# Mutational analysis of a nanobody designed against acidic phospholipase A2

The target was acidic phospholipase A2 from Notechis scutatus scutatus.

Target sequence: NVAQFDNMIECANYGSRPSWHYMEYGCYCGKEGSGTPVDELDRCCKAHDDCYTEAEKRRCHPKFSAYSWKCGSDGPTCDPETGCKRTVCDCDATAAKCFAKAPFNQANWNIDTETHCQ

Starting nanobody, numbered sequentially: QVQLQESGGGLVQPGGSLRLSCAASGFTFSDYNMYWVRQAPEKGLEWVSTISYDGFRKYYKDSVKGRFTVSRDNAKNTLYLQMNSLKPEDAAQYYCARRGVGPDDDTGYFYRGQGTQVTVSS

Modelled complex:
Amino acid sequence: NVAQFDNMIECANYGSRPSWHYMEYGCYCGKEGSGTPVDELDRCCKAHDDCYTEAEKRRCHPKFSAYSWKCGSDGPTCDPETGCKRTVCDCDATAAKCFAKAPFNQANWNIDTETHCQ
Amino acid sequence: QVQLQESGGGLVQPGGSLRLSCAASGFTFSDYNMYWVRQAPEKGLEWVSTISYDGFRKYYKDSVKGRFTVSRDNAKNTLYLQMNSLKPEDAAQYYCARRGVGPDDDTGYFYRGQGTQVTVSS
């Protein structure tokens, strides 16, 4: 669910950046987006949105569904599960790791989406 | 059902202090980052502070840094905001908040309580 994803984000970056910075980034991070992703981090967010869309087609509820995961020394790890819980956990863990690797460009944080995301 | 109840607001003079509390129920409090937000009359919601689920990381809006301190007690399911050196600009309805999913699948949505009023006047 969204709270577990927040904790995964901070797990993957070892607490170096608060998860809410990824709620207001680029065109895709933090809400349904549109347009061309503005950078690598925004592409991570678009891929996460697409992963959720695929999960919803399988009748999963990725924003609300609780899954089982652990924060390891190498970042977030999904526990052995099947079905929607594992599918949604994989979406979130992949995104959290993607966020941790991508440069965070301050200029793209909290941009005017009306101007830049057409 | 998620319930958040703020308390501790009141009337203070500029330079005064208040301590806000937020009692949380209906969810596993220690799993969630928690937020303080505020709203002045005829203005939108403004983020004030964040504290991580385990209490180790704390973040503040620049205008309140050094004056406000966020804390939490996970054993009591309670979030706190110590507000010192209050200014007229800090007058607002204060809410504690938890991340949620709102109408139209808005993942930027936050559950919040009814709030507690902070008034700063001479």
């Amino acid at each position: 669910n969204v709270a577990q994803f927040d904790n995964m984000i901070e797990c993957a970056n070892y607490g170096s950046r608060p998860s809410w910075h990824y709620m207001e980034y680029g065109c895709y991070c933090g809400k349904e987006g549109s347009g061309t992703p503005v950078d690598e981090l925004d592409r991570c967010c678009k891929a996460h949105d697409d992963c959720y869309t695929e999960a919803e087609k399988r009748r999963c509820h990725p924003k609300f569904s609780a899954y089982s995961w652990k924060c390891g020394s190498d970042g977030p790890t999904c526990d052995p599960e099947t079905g929607c819980k594992r599918t949604v956990c994989d979406c979130d863990a992949t995104a959290a790791k993607c966020f941790a690797k991508a440069p965070f460009n301050q200029a793209n944080w909290n941009i005017d989406t009306e101007t830049h995301c057409q | 059902q998620v319930q958040l109840q703020e308390s501790g607001g009141g009337l203070v003079q500029p330079g005064g202090s208040l301590r806000l509390s937020c009692a949380a129920s209906g969810f596993t409090f220690s799993d969630y980052n928690m937020y303080w937000v505020r709203q002045a009359p005829e203005k939108g919601l403004e983020w004030v502070s964040t504290i991580s689920y385990d209490g180790f990381r704390k973040y503040y809006k620049d205008s309140v840094k050094g004056r406000f301190t966020v804390s939490r007690d996970n054993a009591k399911n309670t979030l706190y905001l110590q507000m010192n050196s209050l200014k007229p600009e800090d007058a607002a309805q204060y809410y504690c908040a938890r991340r949620g999913v709102g109408p139209d699948d808005d993942t930027g949505y936050f559950y919040r309580g009814q709030g507690t009023q902070v008034t700063v006047s001479s």

All structures and binding outcomes below were predicted computationally, and none was measured experimentally.

## 1. R99P and D105P

Introduced into the binder's CDR3 loop, R99P and D105P slightly improved predicted binding. The starting design had no reliable placement on the target. In the variant, P99 rested against target D6, while P105 made no consistent contact. Proline restricts the backbone and may have steadied the loop, although neither mutation was isolated. The variant became the running best.

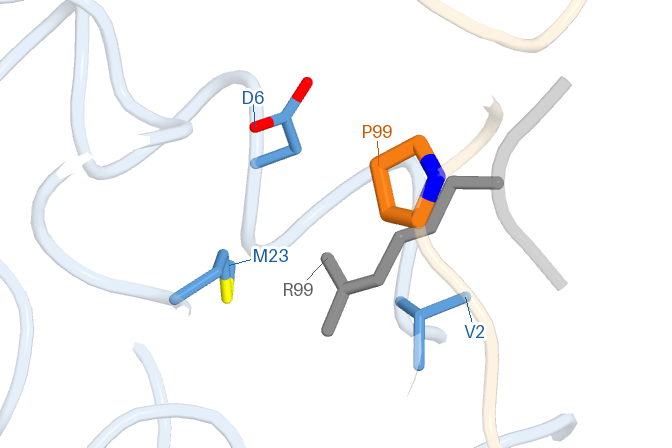
R99P near target V2, D6 and M23, with the old side chain gray, the new one orange and target residues blue. Dashes in these pictures mark polar contacts in a single prediction; the text follows the consensus of the predictions, so the two can differ.

## 2. Y59Q and G108N

Y59Q (CDR2) with G108N (CDR3) roughly tied with the running best in predicted binding. Y59 had grazed target E10 and G15, whereas Q59 hydrogen-bonded to the target G15 backbone and lay against target P18. Position 108 lost a marginal contact with target E24. Gains elsewhere, including binder W47 against target H21, may have been offset by lost packing on target D6 and N7. Neither mutation was kept.

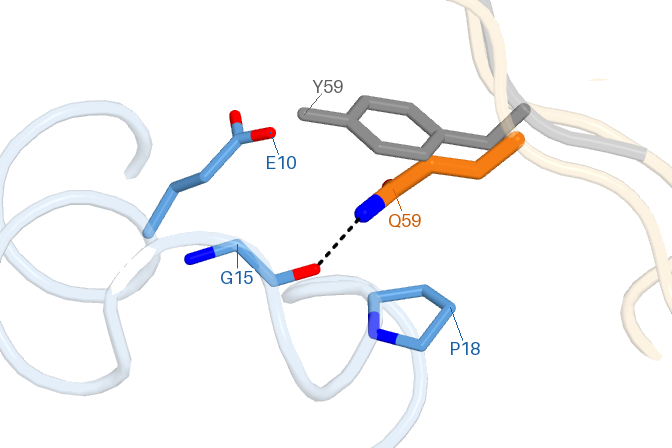
Y59Q with target E10, G15 and P18.

## 3. V101F

With V101F in CDR3, the predicted interface was slightly better than that of the running best. V101 had contacted target V2, K63 and F64, and F101 retained only V2 and K63. The contacts alone did not explain the gain, though a flat ring may cover the lysine's aliphatic stem more fully. F101 was carried forward.

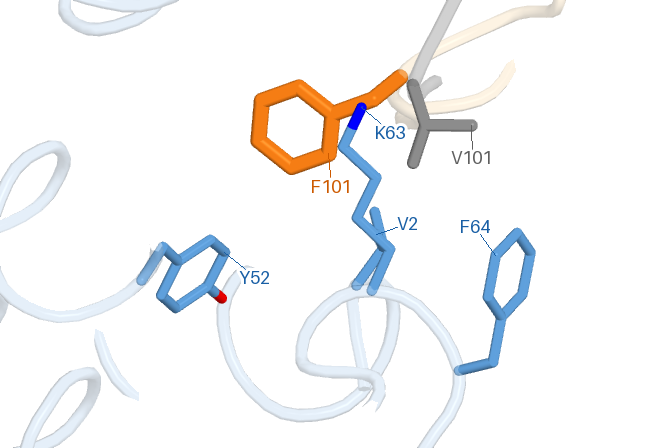
V101F with target V2, Y52, K63 and F64.

## 4. R57H

The computed binding outlook for R57H in CDR2 was strongly negative. R57 had lain against target E10 and formed a salt bridge with it; with H57, the binder could not be placed reliably. Histidine is shorter and mostly uncharged at neutral pH, so it probably could not sustain that pairing. R57 was retained.

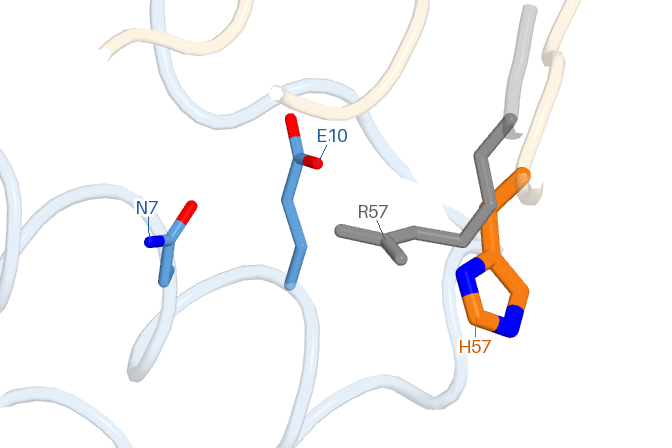
R57H with target N7 and E10.

## 5. F101R and Y109N

Introduced together into CDR3, F101R and Y109N were a large setback for predicted binding. F101 had rested on target V2 and K63, and Y109 on target E24, G30 and K31. The variant had no dependable binding mode. Removing the aromatic surfaces or bringing positive charge near target K63 could have been responsible. Both mutations were discarded.

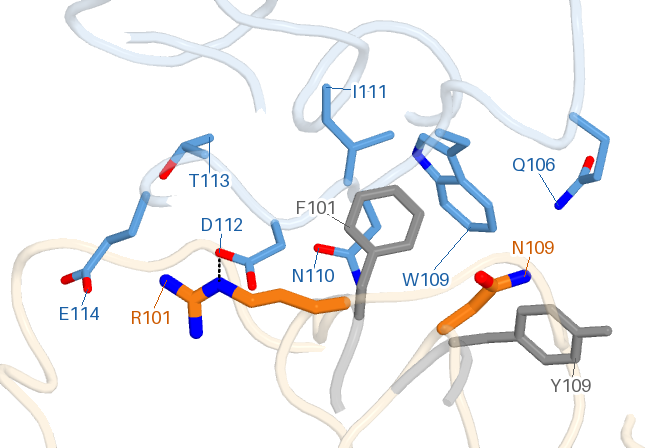
F101R and Y109N, with the old binder overlaid on the new pose, near target Q106, W109, N110 and D112.

## 6. D104G and D106S

Against the running best, D104G with D106S in CDR3 held a large advantage in predicted binding. Neither aspartate had made a steady contact. The binder shifted, the G104 backbone hydrogen-bonded to target K63, and S106 brushed target D49, while binder Y109 left target K31. Glycine may have let the loop turn toward the lysine, and shedding negative charge may have eased its approach to target D49. The pair, whose effects were not separated, entered the running best.

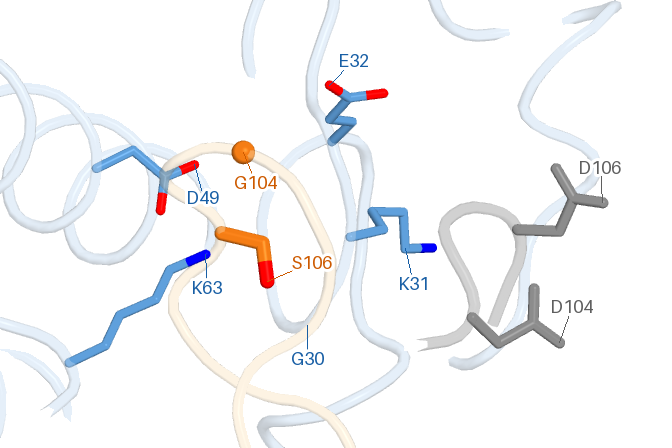
D104G and D106S, with the old binder overlaid on the new pose, near target G30, K31, E32, D49 and K63.

## 7. Y53T and G100L

With Y53T (CDR2) and G100L (CDR3), the predicted interface was far worse than that of the running best. Y53 had leaned on target N7, and G100 had skimmed target V2. No convincing complex emerged for the variant. Threonine may have been too short to replace the ring, or leucine too bulky for the glycine's place. Neither was kept.

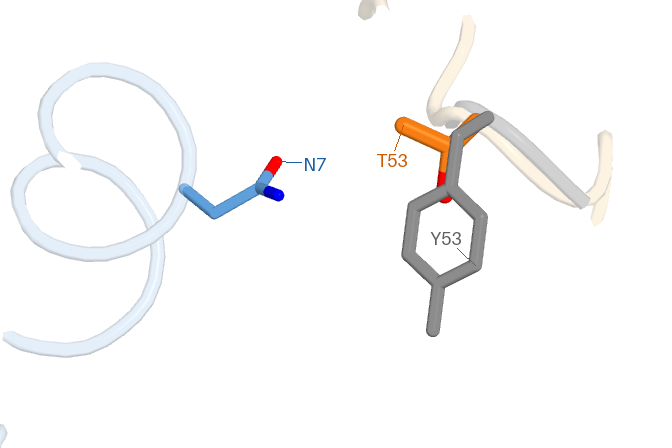
Y53T with target N7.

## 8. F101V and P105D

The computed binding outlook for F101V with P105D, both in CDR3, was negative. V101 kept the contact with target K63 and added target V2. P105 had sat against target D49, whereas D105 met target Y52 and formed a salt bridge with target K63, but lay close to the like-charged target E56. That repulsion, with lost CDR2 packing on target E10 and G15, may have outweighed the new contacts. The running best was unchanged.

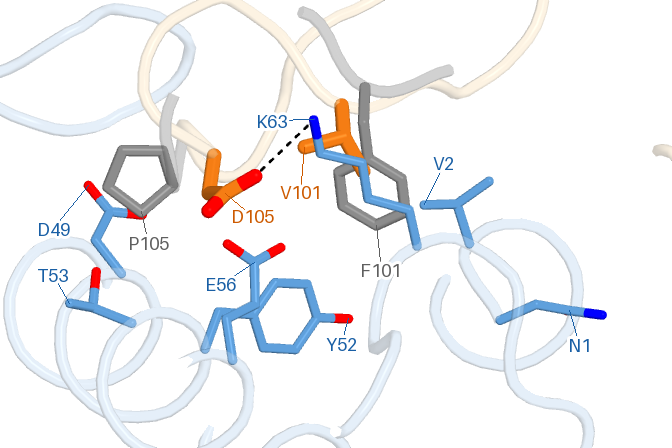
F101V and P105D with target V2, D49, Y52, E56 and K63.

## 9. F110D

Introduced into CDR3, F110D was a large setback for predicted binding. Like F110, D110 lay against target W20 and M23, but a carboxylate is costly to remove from water and probably suited this nonpolar patch poorly. Despite gains elsewhere, binder W47, R57 and Y59 lost their packing on target W20, E10 and G15, respectively. F110 was retained.

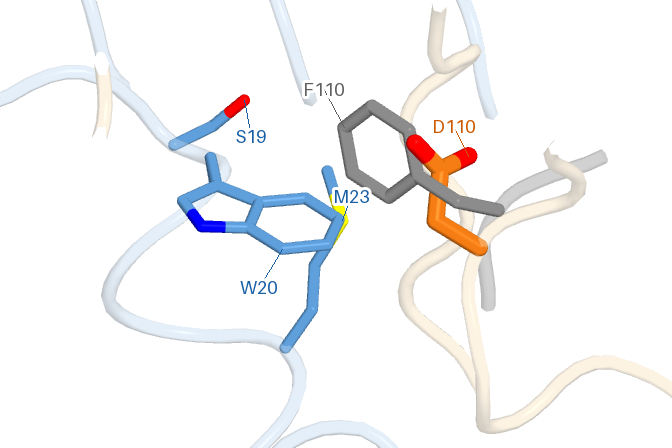
F110D with target S19, W20 and M23.

## 10. S106W and Y109W

For S106W with Y109W in CDR3, the advantage in predicted binding went to the running best. S106 had only brushed target D49. In a shifted pose, W106 contacted target V2, F5, D6, S19 and M23 and formed backbone hydrogen bonds with target G30 and K31. W109, like Y109, just reached target M23. The richer contacts did not explain the decline, and both mutations were dropped.

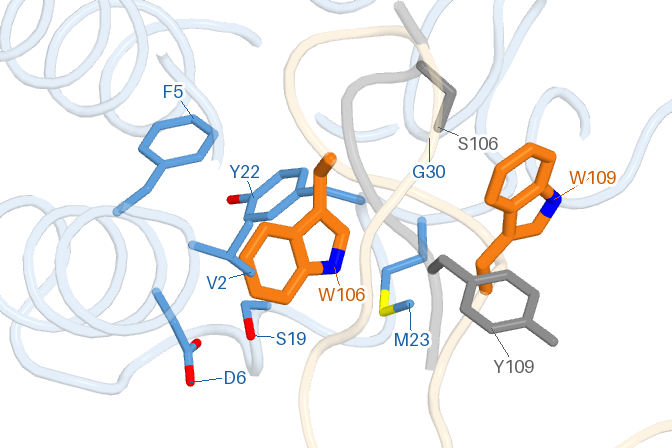
S106W and Y109W, with the old binder overlaid on the new pose, near target V2, F5, D6, S19, M23 and G30.

## 11. G100Y and F101Y

With G100Y and F101Y in CDR3, the predicted interface was far worse than that of the running best. G100 had skimmed target V2 and F101 had rested on target K63, but the variant could not be positioned with confidence. As in variant 7, enlarging G100 may have crowded the loop, although each case included a second mutation. Neither tyrosine was kept.

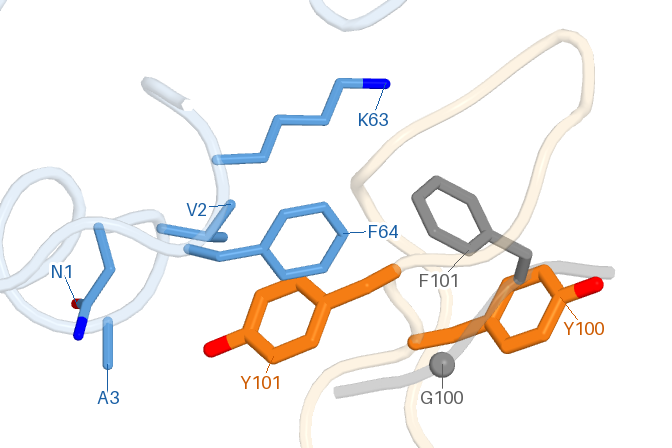
G100Y and F101Y, with the old binder overlaid on the new pose, near target V2, A3, K63 and F64.

## 12. F110L

The computed binding outlook for F110L in CDR3 was strongly negative. L110 still contacted target W20 and M23, and new contacts formed with target D6, E10 and E32, but the binder's framework L45 lost target W20. Since both leucine and aspartate fared poorly, this patch probably favored phenylalanine's size and flat ring over hydrophobicity alone. F110 stayed.

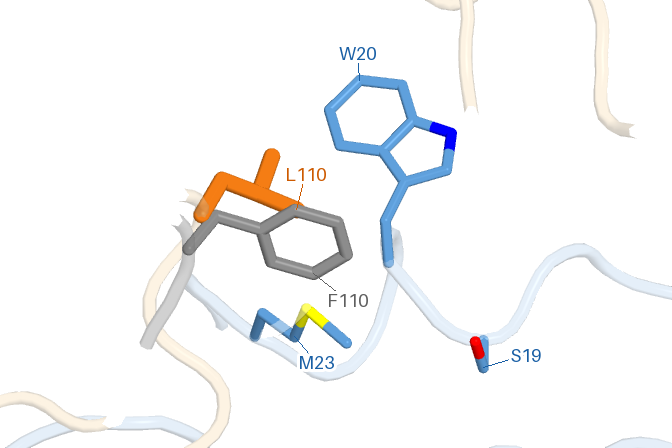
F110L with target S19, W20 and M23.

## 13. R57N and F101V

Introduced together, R57N (CDR2) and F101V (CDR3) were a setback for predicted binding. N57 scarcely reached target E10, and the salt bridge disappeared. V101 kept target K63 and added target F64. Both mutations may have contributed, since variant 4 had favored arginine and variant 3 had slightly favored phenylalanine. Neither was adopted.

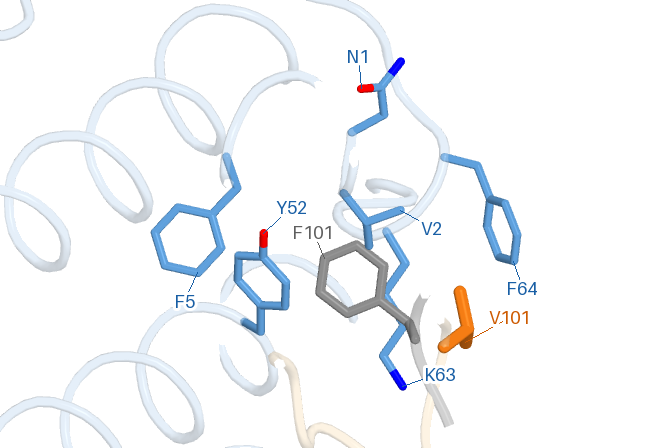
F101V with target V2, Y52, K63 and F64.

## 14. P105D

Against the running best, P105D alone was at a large disadvantage in predicted binding. This CDR3 position exchanged packing on target D49 for glancing contacts with target G30 and K31. The binder shifted, gaining hydrogen bonds to target K63 and K31 but losing W47's packing on target W20 and R57's on target E10. Proline probably held the loop in shape without placing negative charge beside target D49. P105 was retained.

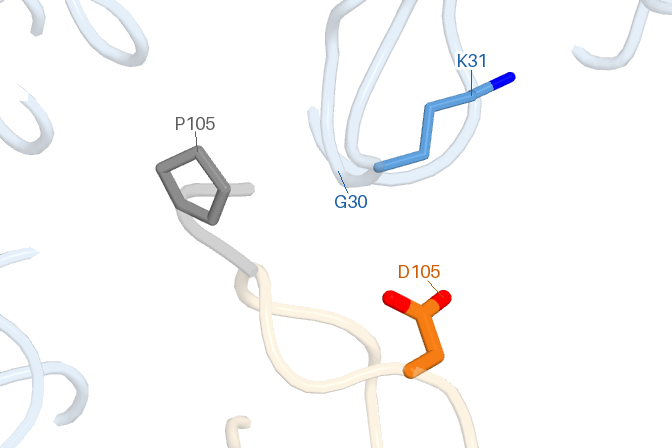
P105D, with the old binder overlaid on the new pose, near target G30 and K31.

## Final design and target preferences

The overall best was variant 6, carrying R99P, V101F, D104G, D105P and D106S. Its predicted binding was far better than that of the starting design, and its interface was modelled with moderate confidence.

Final sequence: QVQLQESGGGLVQPGGSLRLSCAASGFTFSDYNMYWVRQAPEKGLEWVSTISYDGFRKYYKDSVKGRFTVSRDNAKNTLYLQMNSLKPEDAAQYYCARPGFGPGPSTGYFYRGQGTQVTVSS

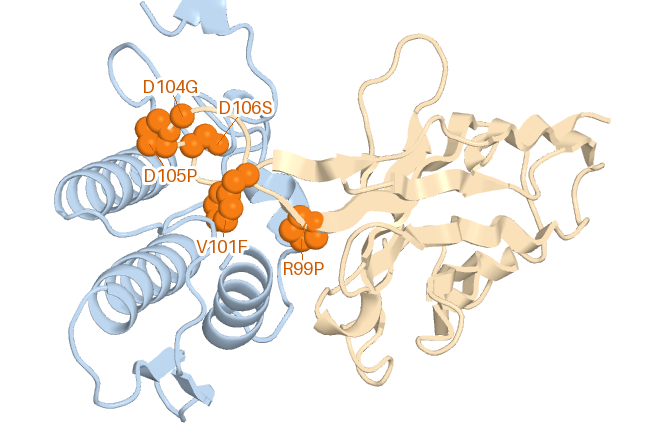
The final complex, with the target pale blue, the binder pale orange and side chains that differ from the start as orange spheres.

In the final model, the binder's framework residues V37, L45 and W47 gathered around target W20. Binder N33, Y35 and Y59 supplied hydrogen bonds along the target helix bearing D6, N7 and E10, and binder T107 reached target G30 and H48.

Single mutations showed that the predictions favored a long, positive arginine at binder position 57 for target E10, phenylalanine at 110 for target W20 and M23, proline at 105 beside target D49 and, slightly, phenylalanine at 101 against target K63. Paired mutations suggested a preference for proline at 99 and small, uncharged residues at 100, 104 and 106, in a loop whose backbone hydrogen-bonded to target K63. The predictions disfavored aspartate at 105 or 110, leucine at 110, shorter neutral residues at 57 and, less certainly, added bulk at 100 or 106.